Nanobody variants against 14 kDa phosphohistidine phosphatase

Target, 14 kDa phosphohistidine phosphatase: MCTQTKAAALMANIPLADIDPSGVFKYVLIRVHSKETDDDAEVDIVRGYGWAEYHADIYDKVSEELERSGDLDCECIGGGRIKHDAQAKKIHVYGYSMGFGRANHAVSTEKLKARYPDYEVTWDNEGY

Starting nanobody: QVQLVETGGGLVQTGGSLRLSCKASGRTYRIAGMGWFRQAPGKERDFVAKIIFIFGITTYADSVKGRFTISRDNASNMVYLLMNNLKPEDTAVYYCAAQGEKEELSDDEDSFDYWGQGTQVTVSS

Predicted complex (target, then binder):
């Protein structure tokens, strides 16, 4: 009785959003999908960190970690910036990546709202 | 890792035209812009032209404005330099170069992180 692929099981343990606890930093939206041709499992995840000089630095680190098992493939489907004001409980998603283009910030916001249900999470397509 | 390979160099007469191509491979998502430099014998490597990918913004050295056109094919990771009305002083080794994302993208050689091996362009009198 097989009710779940290995890729789907791995994806269930991947946080939909993981970002620095405060500050203004670059973020990427990453599509994670199964390497198996007949497995349509996929999930989009948000990752943003102040240590990153480039959007690609975040993508390289996260994709390398997720692809290590050999069961998952990643692609970056855009980037931007996040302002995380933990004291005010506000997150703002905006901007774009010069290399990856603008993420669909509405999608990113949905992931962040789920992670921070008591926050005001907003977005726009302005700035860098 | 990003690799850049130039093609299209050669010998052309004054007033002629030539198109250089540069193919990027590897982690091409790290590239924010690509361009061309050139180096004549005994001289420093000089900026020629570049294109910034996200908005298609092009920049040219004054010496080539109106004669050279840089363009990009997103689907193939190719950048082209169309060189019209060539002059003997355009004779040089032409290098494809790529720069990563930064707050400011300058035309200085030091701003470019990846380099091709170069292709010779010779313009005869």
């Amino acid at each position: 009785m097989c009710t779940q692929t290995k890729a789907a099981a791995l994806m269930a343990n991947i946080p939909l959003a993981d970002i620095d606890p405060s500050g203004v930093f670059k973020y990427v939206l990453i599509r994670v999908h199964s390497k198996e041709t007949d497995d349509d499992a996929e999930v989009d995840i948000v990752r943003g960190y102040g240590w990153a000089e480039y959007h690609a630095d975040i993508y390289d680190k996260v994709s390398e970690e997720l692809e290590r098992s050999g069961d998952l493939d990643c692609e970056c489907i855009g980037g931007g910036r996040i302002k995380h004001d933990a004291q005010a409980k506000k997150i703002h998603v905006y901007g774009y990546s010069m290399g990856f283009g603008r993420a669909n910030h509405a999608v990113s916001t949905e992931k962040l709202k789920a992670r921070y249900p008591d926050y005001e999470v907003t977005w726009d397509n302005e700035g860098y | 890792q990003v690799q850049l390979v130039e093609t299209g160099g050669g010998l052309v007469q004054t007033g002629g035209s030539l198109r250089l191509s540069c193919k990027a491979s590897g982690r091409t998502y790290r590239i924010a812009g690509m361009g061309w430099f050139r180096q004549a014998p005994g001289k420093e490597r000089d900026f020629v032209a570049k294109i910034i990918f996200i908005f298609g913004i092009t920049t040219y050295a004054d010496s080539v404005k109106g004669r050279f056109t840089i363009s990009r094919d997103n689907a193939s990771n190719m950048v082209y330099l169309l060189m019209n009305n060539l002059k003997p002083e355009d004779t040089a080794v032409y290098y494809c170069a790529a720069q990563g994302e930064k707050e400011e993208l300058s035309d200085d050689e030091d701003s470019f992180d990846y380099w091709g091996q170069g292709t010779q362009v010779t313009v005869s009198s």

The site has two main parts: a helical stretch of the target from His55 to Asp60, preceded by Tyr54, and a target loop carrying Tyr96, Met98 and Phe100. The nanobody's CDR1 meets the acidic side of the helix, CDR2 lies against the loop, and CDR3 touches both and forms salt bridges with target Lys26 and Arg81.

All structures and effects described here come from computation, and none from experiment. Numbering is sequential along each chain, and residues belong to the nanobody unless marked as the target's. Each variant is built on and compared with the template, the best design up to that point.

The first variant has phenylalanine in place of Tyr29, lysine in place of Arg30, tyrosine in place of Phe55 and isoleucine in place of Leu105. It underperforms the starting nanobody in silico. In the template, Tyr29 hydrogen-bonds to target Asp60, Arg30 pairs with target Asp57 and Asp60, and Phe55 and Leu105 touch the target loop. The missing Tyr29 hydroxyl may matter, but the variant cannot be placed reliably on the target, so its contacts are unknown.

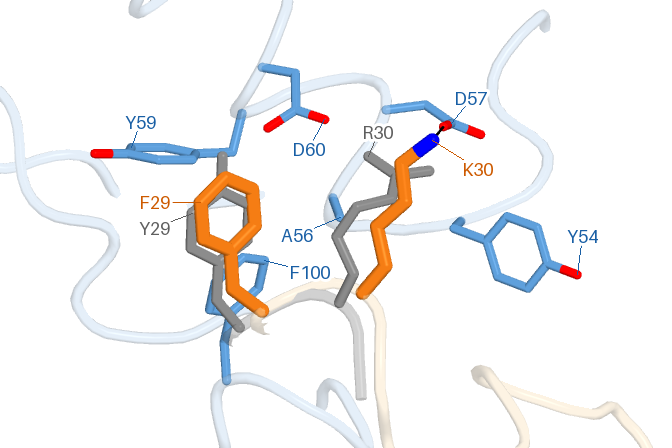
Phenylalanine in place of Tyr29 and lysine in place of Arg30, with old side chains gray, new ones orange and target residues, including Asp57 and Asp60, blue. These views use one predicted model apiece and draw its polar contacts as dashes; only those that persist from model to model count as bonds in the text.

With glycine in place of Tyr29, tryptophan in place of Ile54, arginine in place of Lys102 and aspartate in place of Glu103, the modelled interaction gets weaker. No dependable complex emerges. Glycine removes a ring that lies against the target's helix and Phe100, while tryptophan may be too bulky where Ile54 meets target Tyr96 and Met98.

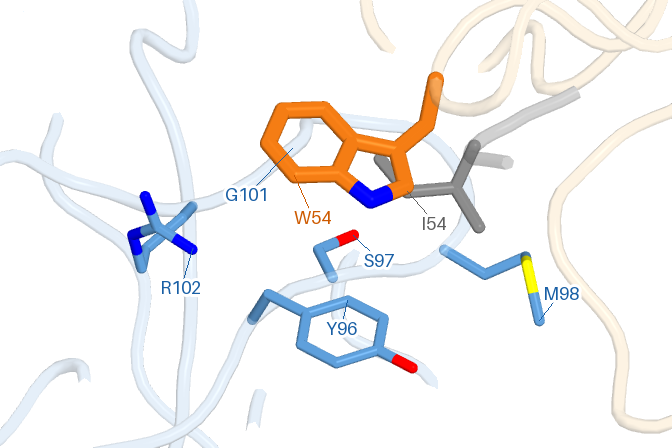
Tryptophan in place of Ile54, beside target Tyr96 and Met98.

A variant with valine in place of Phe55, asparagine in place of Glu101 and leucine in place of Glu103 underperforms in silico. Its binding geometry is uncertain. The two glutamates form the template's salt bridges to target Lys26 and Arg81, which neutral side chains cannot keep, and valine offers target Tyr96 less surface than phenylalanine does.

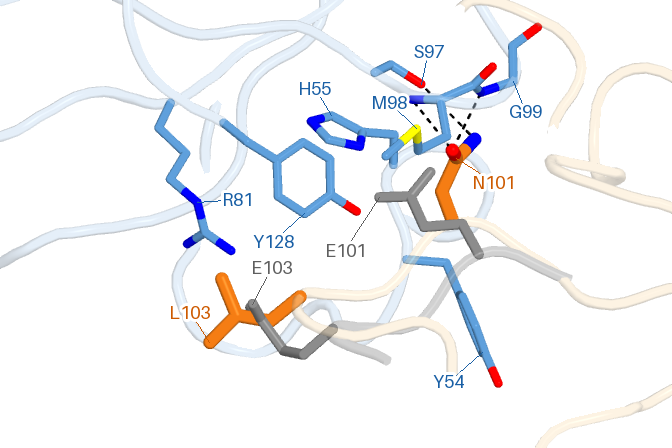
Asparagine in place of Glu101 and leucine in place of Glu103, with target His55, Arg81 and Tyr128.

Tyrosine in place of Leu105 and proline in place of Glu109 weaken the modelled interaction. Leu105 rests against target Met98, whereas Glu109 has no lasting contact. Proline restricts the backbone and could distort CDR3, but without a trustworthy model of the complex neither mutation can be singled out.

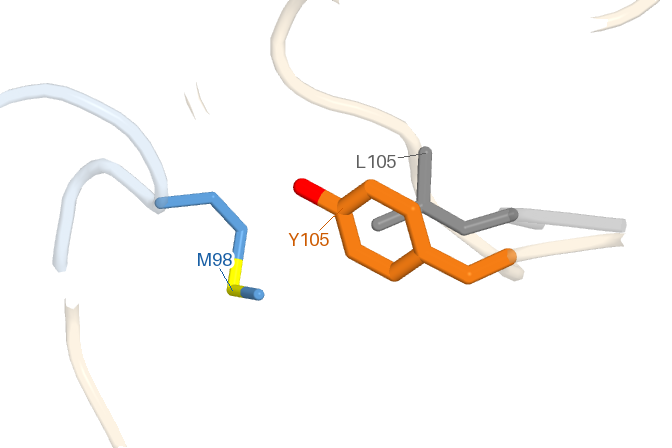
Tyrosine in place of Leu105, next to target Met98.

Proline in place of Phe55, aspartate in place of both Gly100 and Lys102, and valine in place of Glu103 give a variant that underperforms in silico. It finds no clear position on the target. It gives up the ring against target Tyr96 and the charge that pairs with target Arg81, and the new aspartates may be unwelcome near an acidic helix.

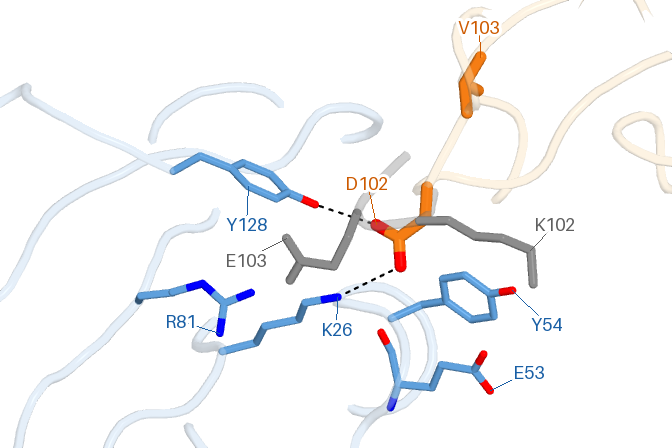
Aspartate in place of Lys102 and valine in place of Glu103, with target Lys26, Glu53, Arg81 and Tyr128.

When leucine stands in place of Ile54 and tryptophan in place of Glu103, the modelled interaction weakens. Leucine keeps the hydrophobic character facing target Tyr96 and Met98 but branches differently, and tryptophan trades the partner of target Arg81 for a large ring. Either could be responsible, since the new contacts remain unresolved.

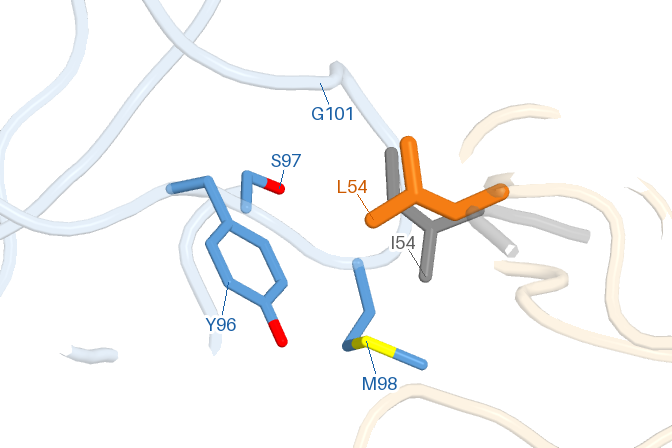
Leucine in place of Ile54, near target Tyr96 and Met98.

The next variant carries tyrosine in place of Arg30, leucine in place of Gly100 and tyrosine in place of Leu105. It outperforms the template in silico by a wide margin, and all three mutations are carried forward. Tyr30 gives up arginine's salt bridges but lies against target Tyr54, Ala56, Asp57 and Asp60, hydrogen-bonding to that Asp57. Leu100 reaches target Tyr54 where glycine had no stable contact, and Tyr105 stays on target Met98.

Elsewhere, Phe55 gains contact with target Met98 and Glu103 with target Tyr128, while Tyr29 leaves target Ala56 and Glu101 loses its salt bridge to target Lys26. Covering the surface around target Tyr54 plausibly outweighs the lost charge pairs, which often contribute little when exposed to water, though the credit belongs to the set.

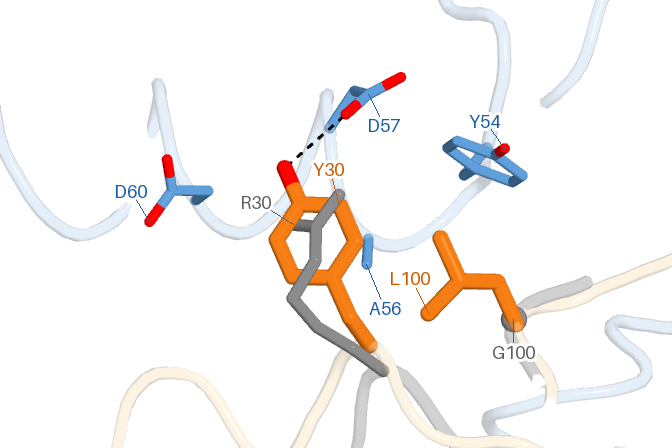
Tyrosine in place of Arg30 and leucine in place of Gly100, with target Tyr54, Ala56, Asp57 and Asp60.

On this new template, lysine in place of Tyr30 and glutamine in place of Ala32 make the modelled interaction much weaker. No convincing arrangement is predicted. Lysine could pair with the target's aspartates but lacks the flat ring that covers the helix, and glutamine may crowd the spot where the small Ala32 meets target Met98.

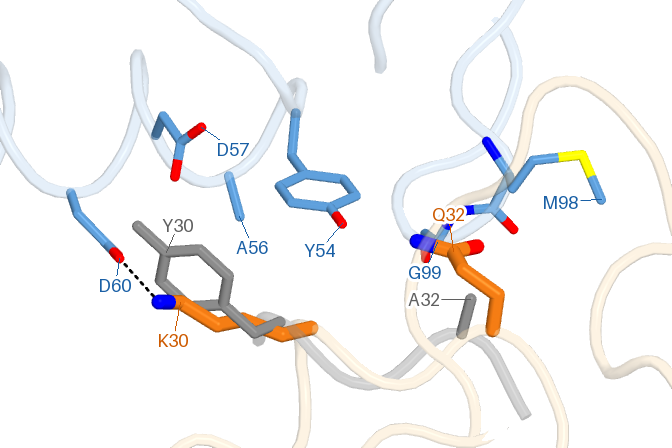
Lysine in place of Tyr30 and glutamine in place of Ala32, with target Asp57, Asp60 and Met98.

With tryptophan in place of Tyr30, serine in place of Ile57 and aspartate in place of Glu104, the nanobody underperforms badly in silico. Its placement is unreliable. Of the replaced residues only Tyr30 consistently touches the target, which suggests that aromatic character alone is not enough there: tryptophan is larger and lacks the hydroxyl that can bond to target Asp57.

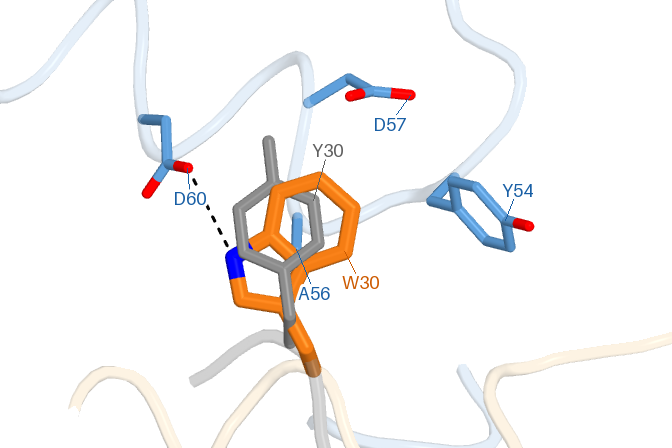
Tryptophan in place of Tyr30, beside target Tyr54, Ala56, Asp57 and Asp60.

Threonine in place of Arg27, with arginine in place of both Tyr30 and Tyr105, sharply weakens the modelled interaction. The mutations remove a salt bridge to target Asp60 and the rings lying on the target's helix and Met98. The new contacts cannot be read, but positive charge appears to be a poor substitute for that packing.

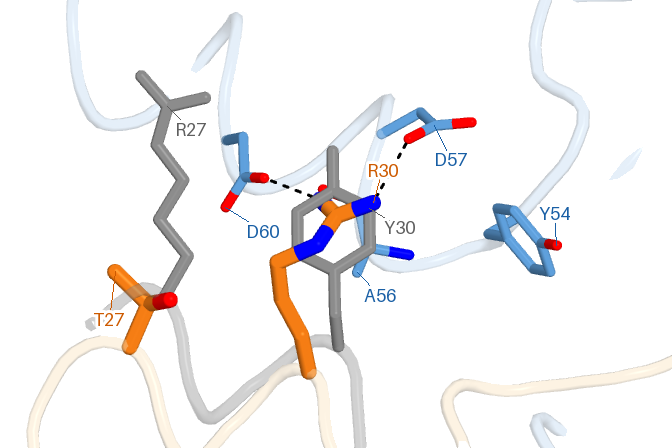
Arginine in place of Tyr30 and threonine in place of Arg27, with target Asp57 and Asp60.

Another variant combines tyrosine in place of Arg27, arginine in place of Tyr29, tryptophan in place of Tyr30 and isoleucine in place of Phe55. It greatly underperforms in silico and has no well-defined binding mode. All three replaced CDR1 residues contact target Asp60 in the template, so this cluster is probably disrupted, while CDR2 loses its ring against target Tyr96 and Met98.

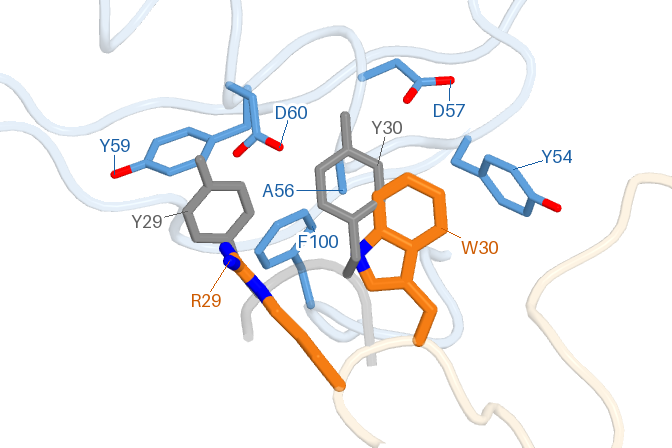
Tryptophan in place of Tyr30 and arginine in place of Tyr29, with target Tyr59, Asp60 and Phe100.

Given leucine in place of Tyr30, valine in place of Ile54, tyrosine in place of Phe55 and glycine in place of Glu101, the modelled interaction becomes far weaker. Leucine cannot reproduce the hydrogen bond to target Asp57, and glycine deletes the side chain that bonds to target His55 and Tyr128. The CDR2 mutations facing the target loop look milder, but the complex is too uncertain to clear them.

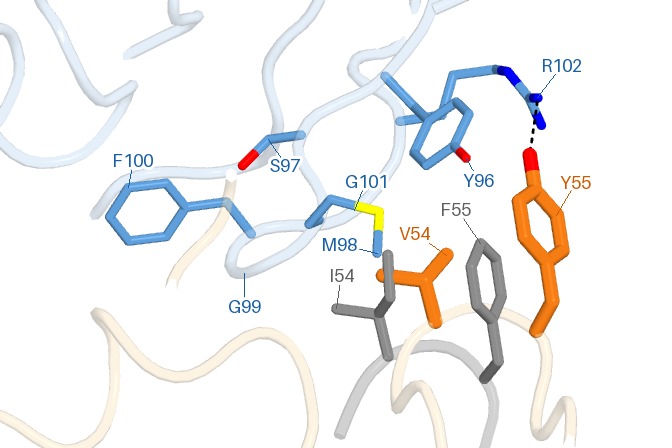
Valine in place of Ile54 and tyrosine in place of Phe55, along the target loop from Tyr96 to Arg102.

A variant with alanine in place of Gln99 and arginine in place of Lys102 outperforms in silico and becomes the template. Position 99 has no persistent target contact before or after, and either side chain at 102 only grazes target Met98 and Tyr128. Glu103 loses its salt bridge to target Arg81, which therefore seems dispensable. The contacts do not explain the gain.

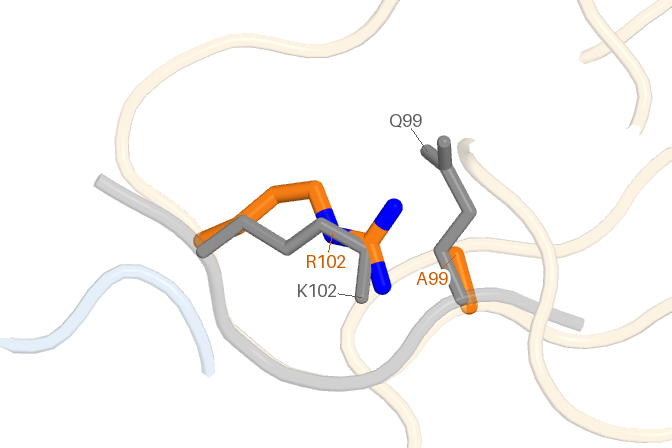
Arginine in place of Lys102 and alanine in place of Gln99, with no target residue close enough to draw.

Leucine in place of Tyr30 and methionine in place of Glu101 leave the modelled interaction much weaker. No reliable fit is found. Both new side chains offer hydrophobic surface, but neither can replace the hydrogen bonds from Tyr30 to target Asp57 or from Glu101 to target His55 and Tyr128. Polar groups probably matter at one or both positions.

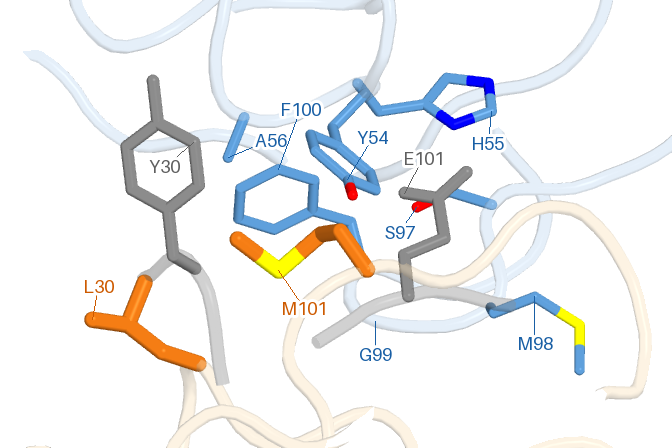
Methionine in place of Glu101 and leucine in place of Tyr30, with target Tyr54, His55 and Met98.

With glycine in place of Arg27, phenylalanine in place of Ile52, proline in place of Ile54 and leucine in place of Tyr105, the variant underperforms heavily in silico. Its position on the target is undetermined. Glycine forfeits the salt bridge to target Asp60, and the other mutations all alter the surroundings of target Met98, which Ile52 only brushes. Proline may also bend CDR2.

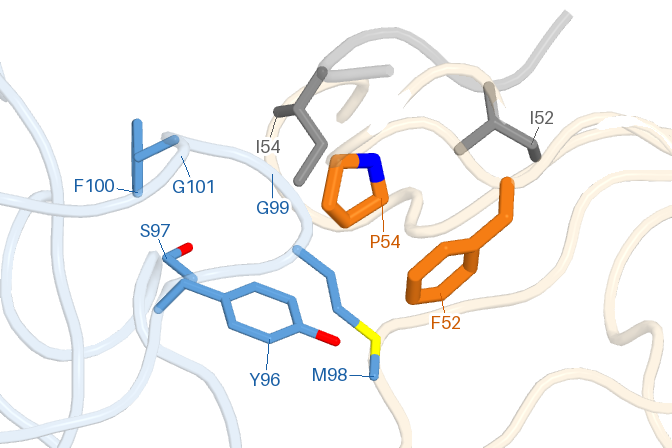
Proline in place of Ile54 and phenylalanine in place of Ile52, near target Tyr96, Met98 and Phe100.

Alanine in place of Gly33, serine in place of Ile57, asparagine in place of Asp107 and serine in place of Asp108 make the modelled interaction stronger, and all four enter the template. None of these positions holds a regular target contact before or after, and Glu101 loses its hydrogen bond to target Tyr128. The contacts thus offer no explanation, although steadier loops or reduced negative charge might help indirectly.

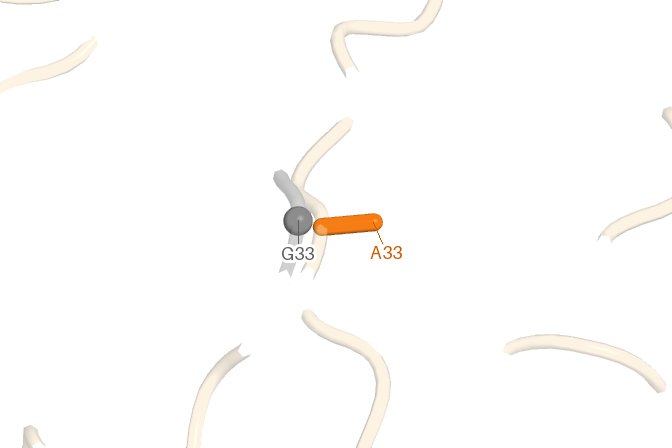
Alanine in place of Gly33, with no target residue near enough to show.

Proline in place of Leu100 and glycine in place of Tyr105 yield a variant that underperforms in silico. Pro100 still touches target Tyr54, as leucine does, but Gly105 loses the contact with target Met98. Glu101 gains a hydrogen bond to the backbone of that methionine, apparently too little to offset the missing ring or the altered flexibility of CDR3.

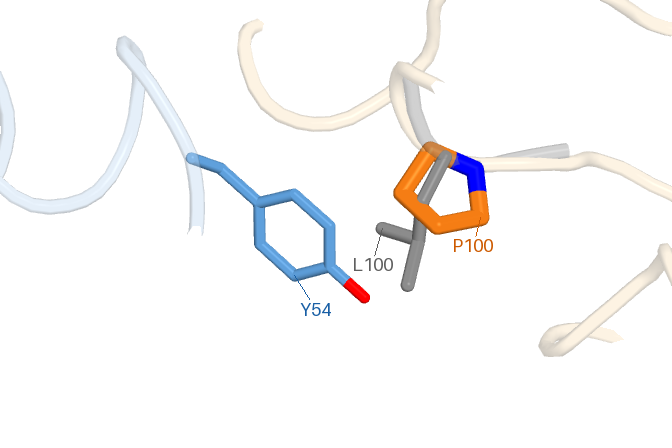
Proline in place of Leu100, beside target Tyr54.

The best design overall: QVQLVETGGGLVQTGGSLRLSCKASGRTYYIAAMGWFRQAPGKERDFVAKIIFIFGSTTYADSVKGRFTISRDNASNMVYLLMNNLKPEDTAVYYCAAALEREEYSNSEDSFDYWGQGTQVTVSS

It differs from the start by Tyr30, Ala33, Ser57, Ala99, Leu100, Arg102, Tyr105, Asn107 and Ser108. It far outperforms the starting nanobody in silico, and its interface is predicted with confidence.

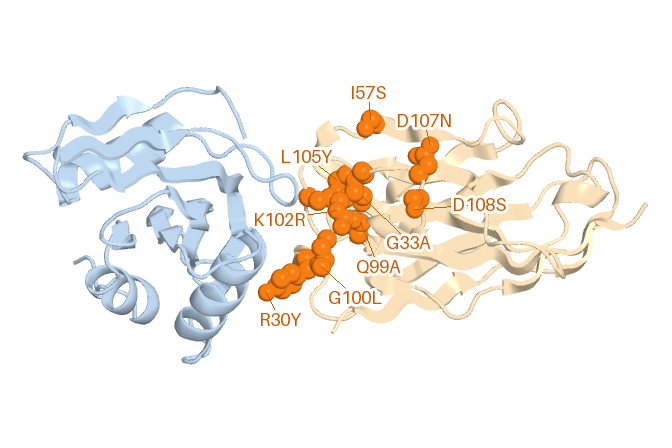
The whole final complex, with the target pale blue, the nanobody pale orange and side chains that differ from the start as orange spheres.

At the target's helix, the predictions favor rings that both pack and hydrogen-bond: Tyr29 bonding to target Asp60 and Tyr30 to target Asp57, with Arg27 supplying a salt bridge to target Asp60. Around target Met98 they favor a largely hydrophobic enclosure of small Ala32, branched Ile54 and aromatic Phe55 and Tyr105, with the CDR2 pair also covering target Tyr96. Between these patches, nonpolar Leu100 meets target Tyr54, and polar Glu101 hydrogen-bonds to the target's His55, Ser97 and Gly99 backbone. Glu103 lies against target Tyr128.

The predictions do not require the salt bridges to target Lys26 and Arg81, and they leave room for gains at positions with little or no contact. They disfavor variants that replace Tyr30 with a basic, aliphatic or larger aromatic residue, remove the carboxylate of Glu101, reshape Ile54 or Phe55, or put proline into CDR2 or CDR3. Every variant carries several mutations, so these preferences are inferred from combinations.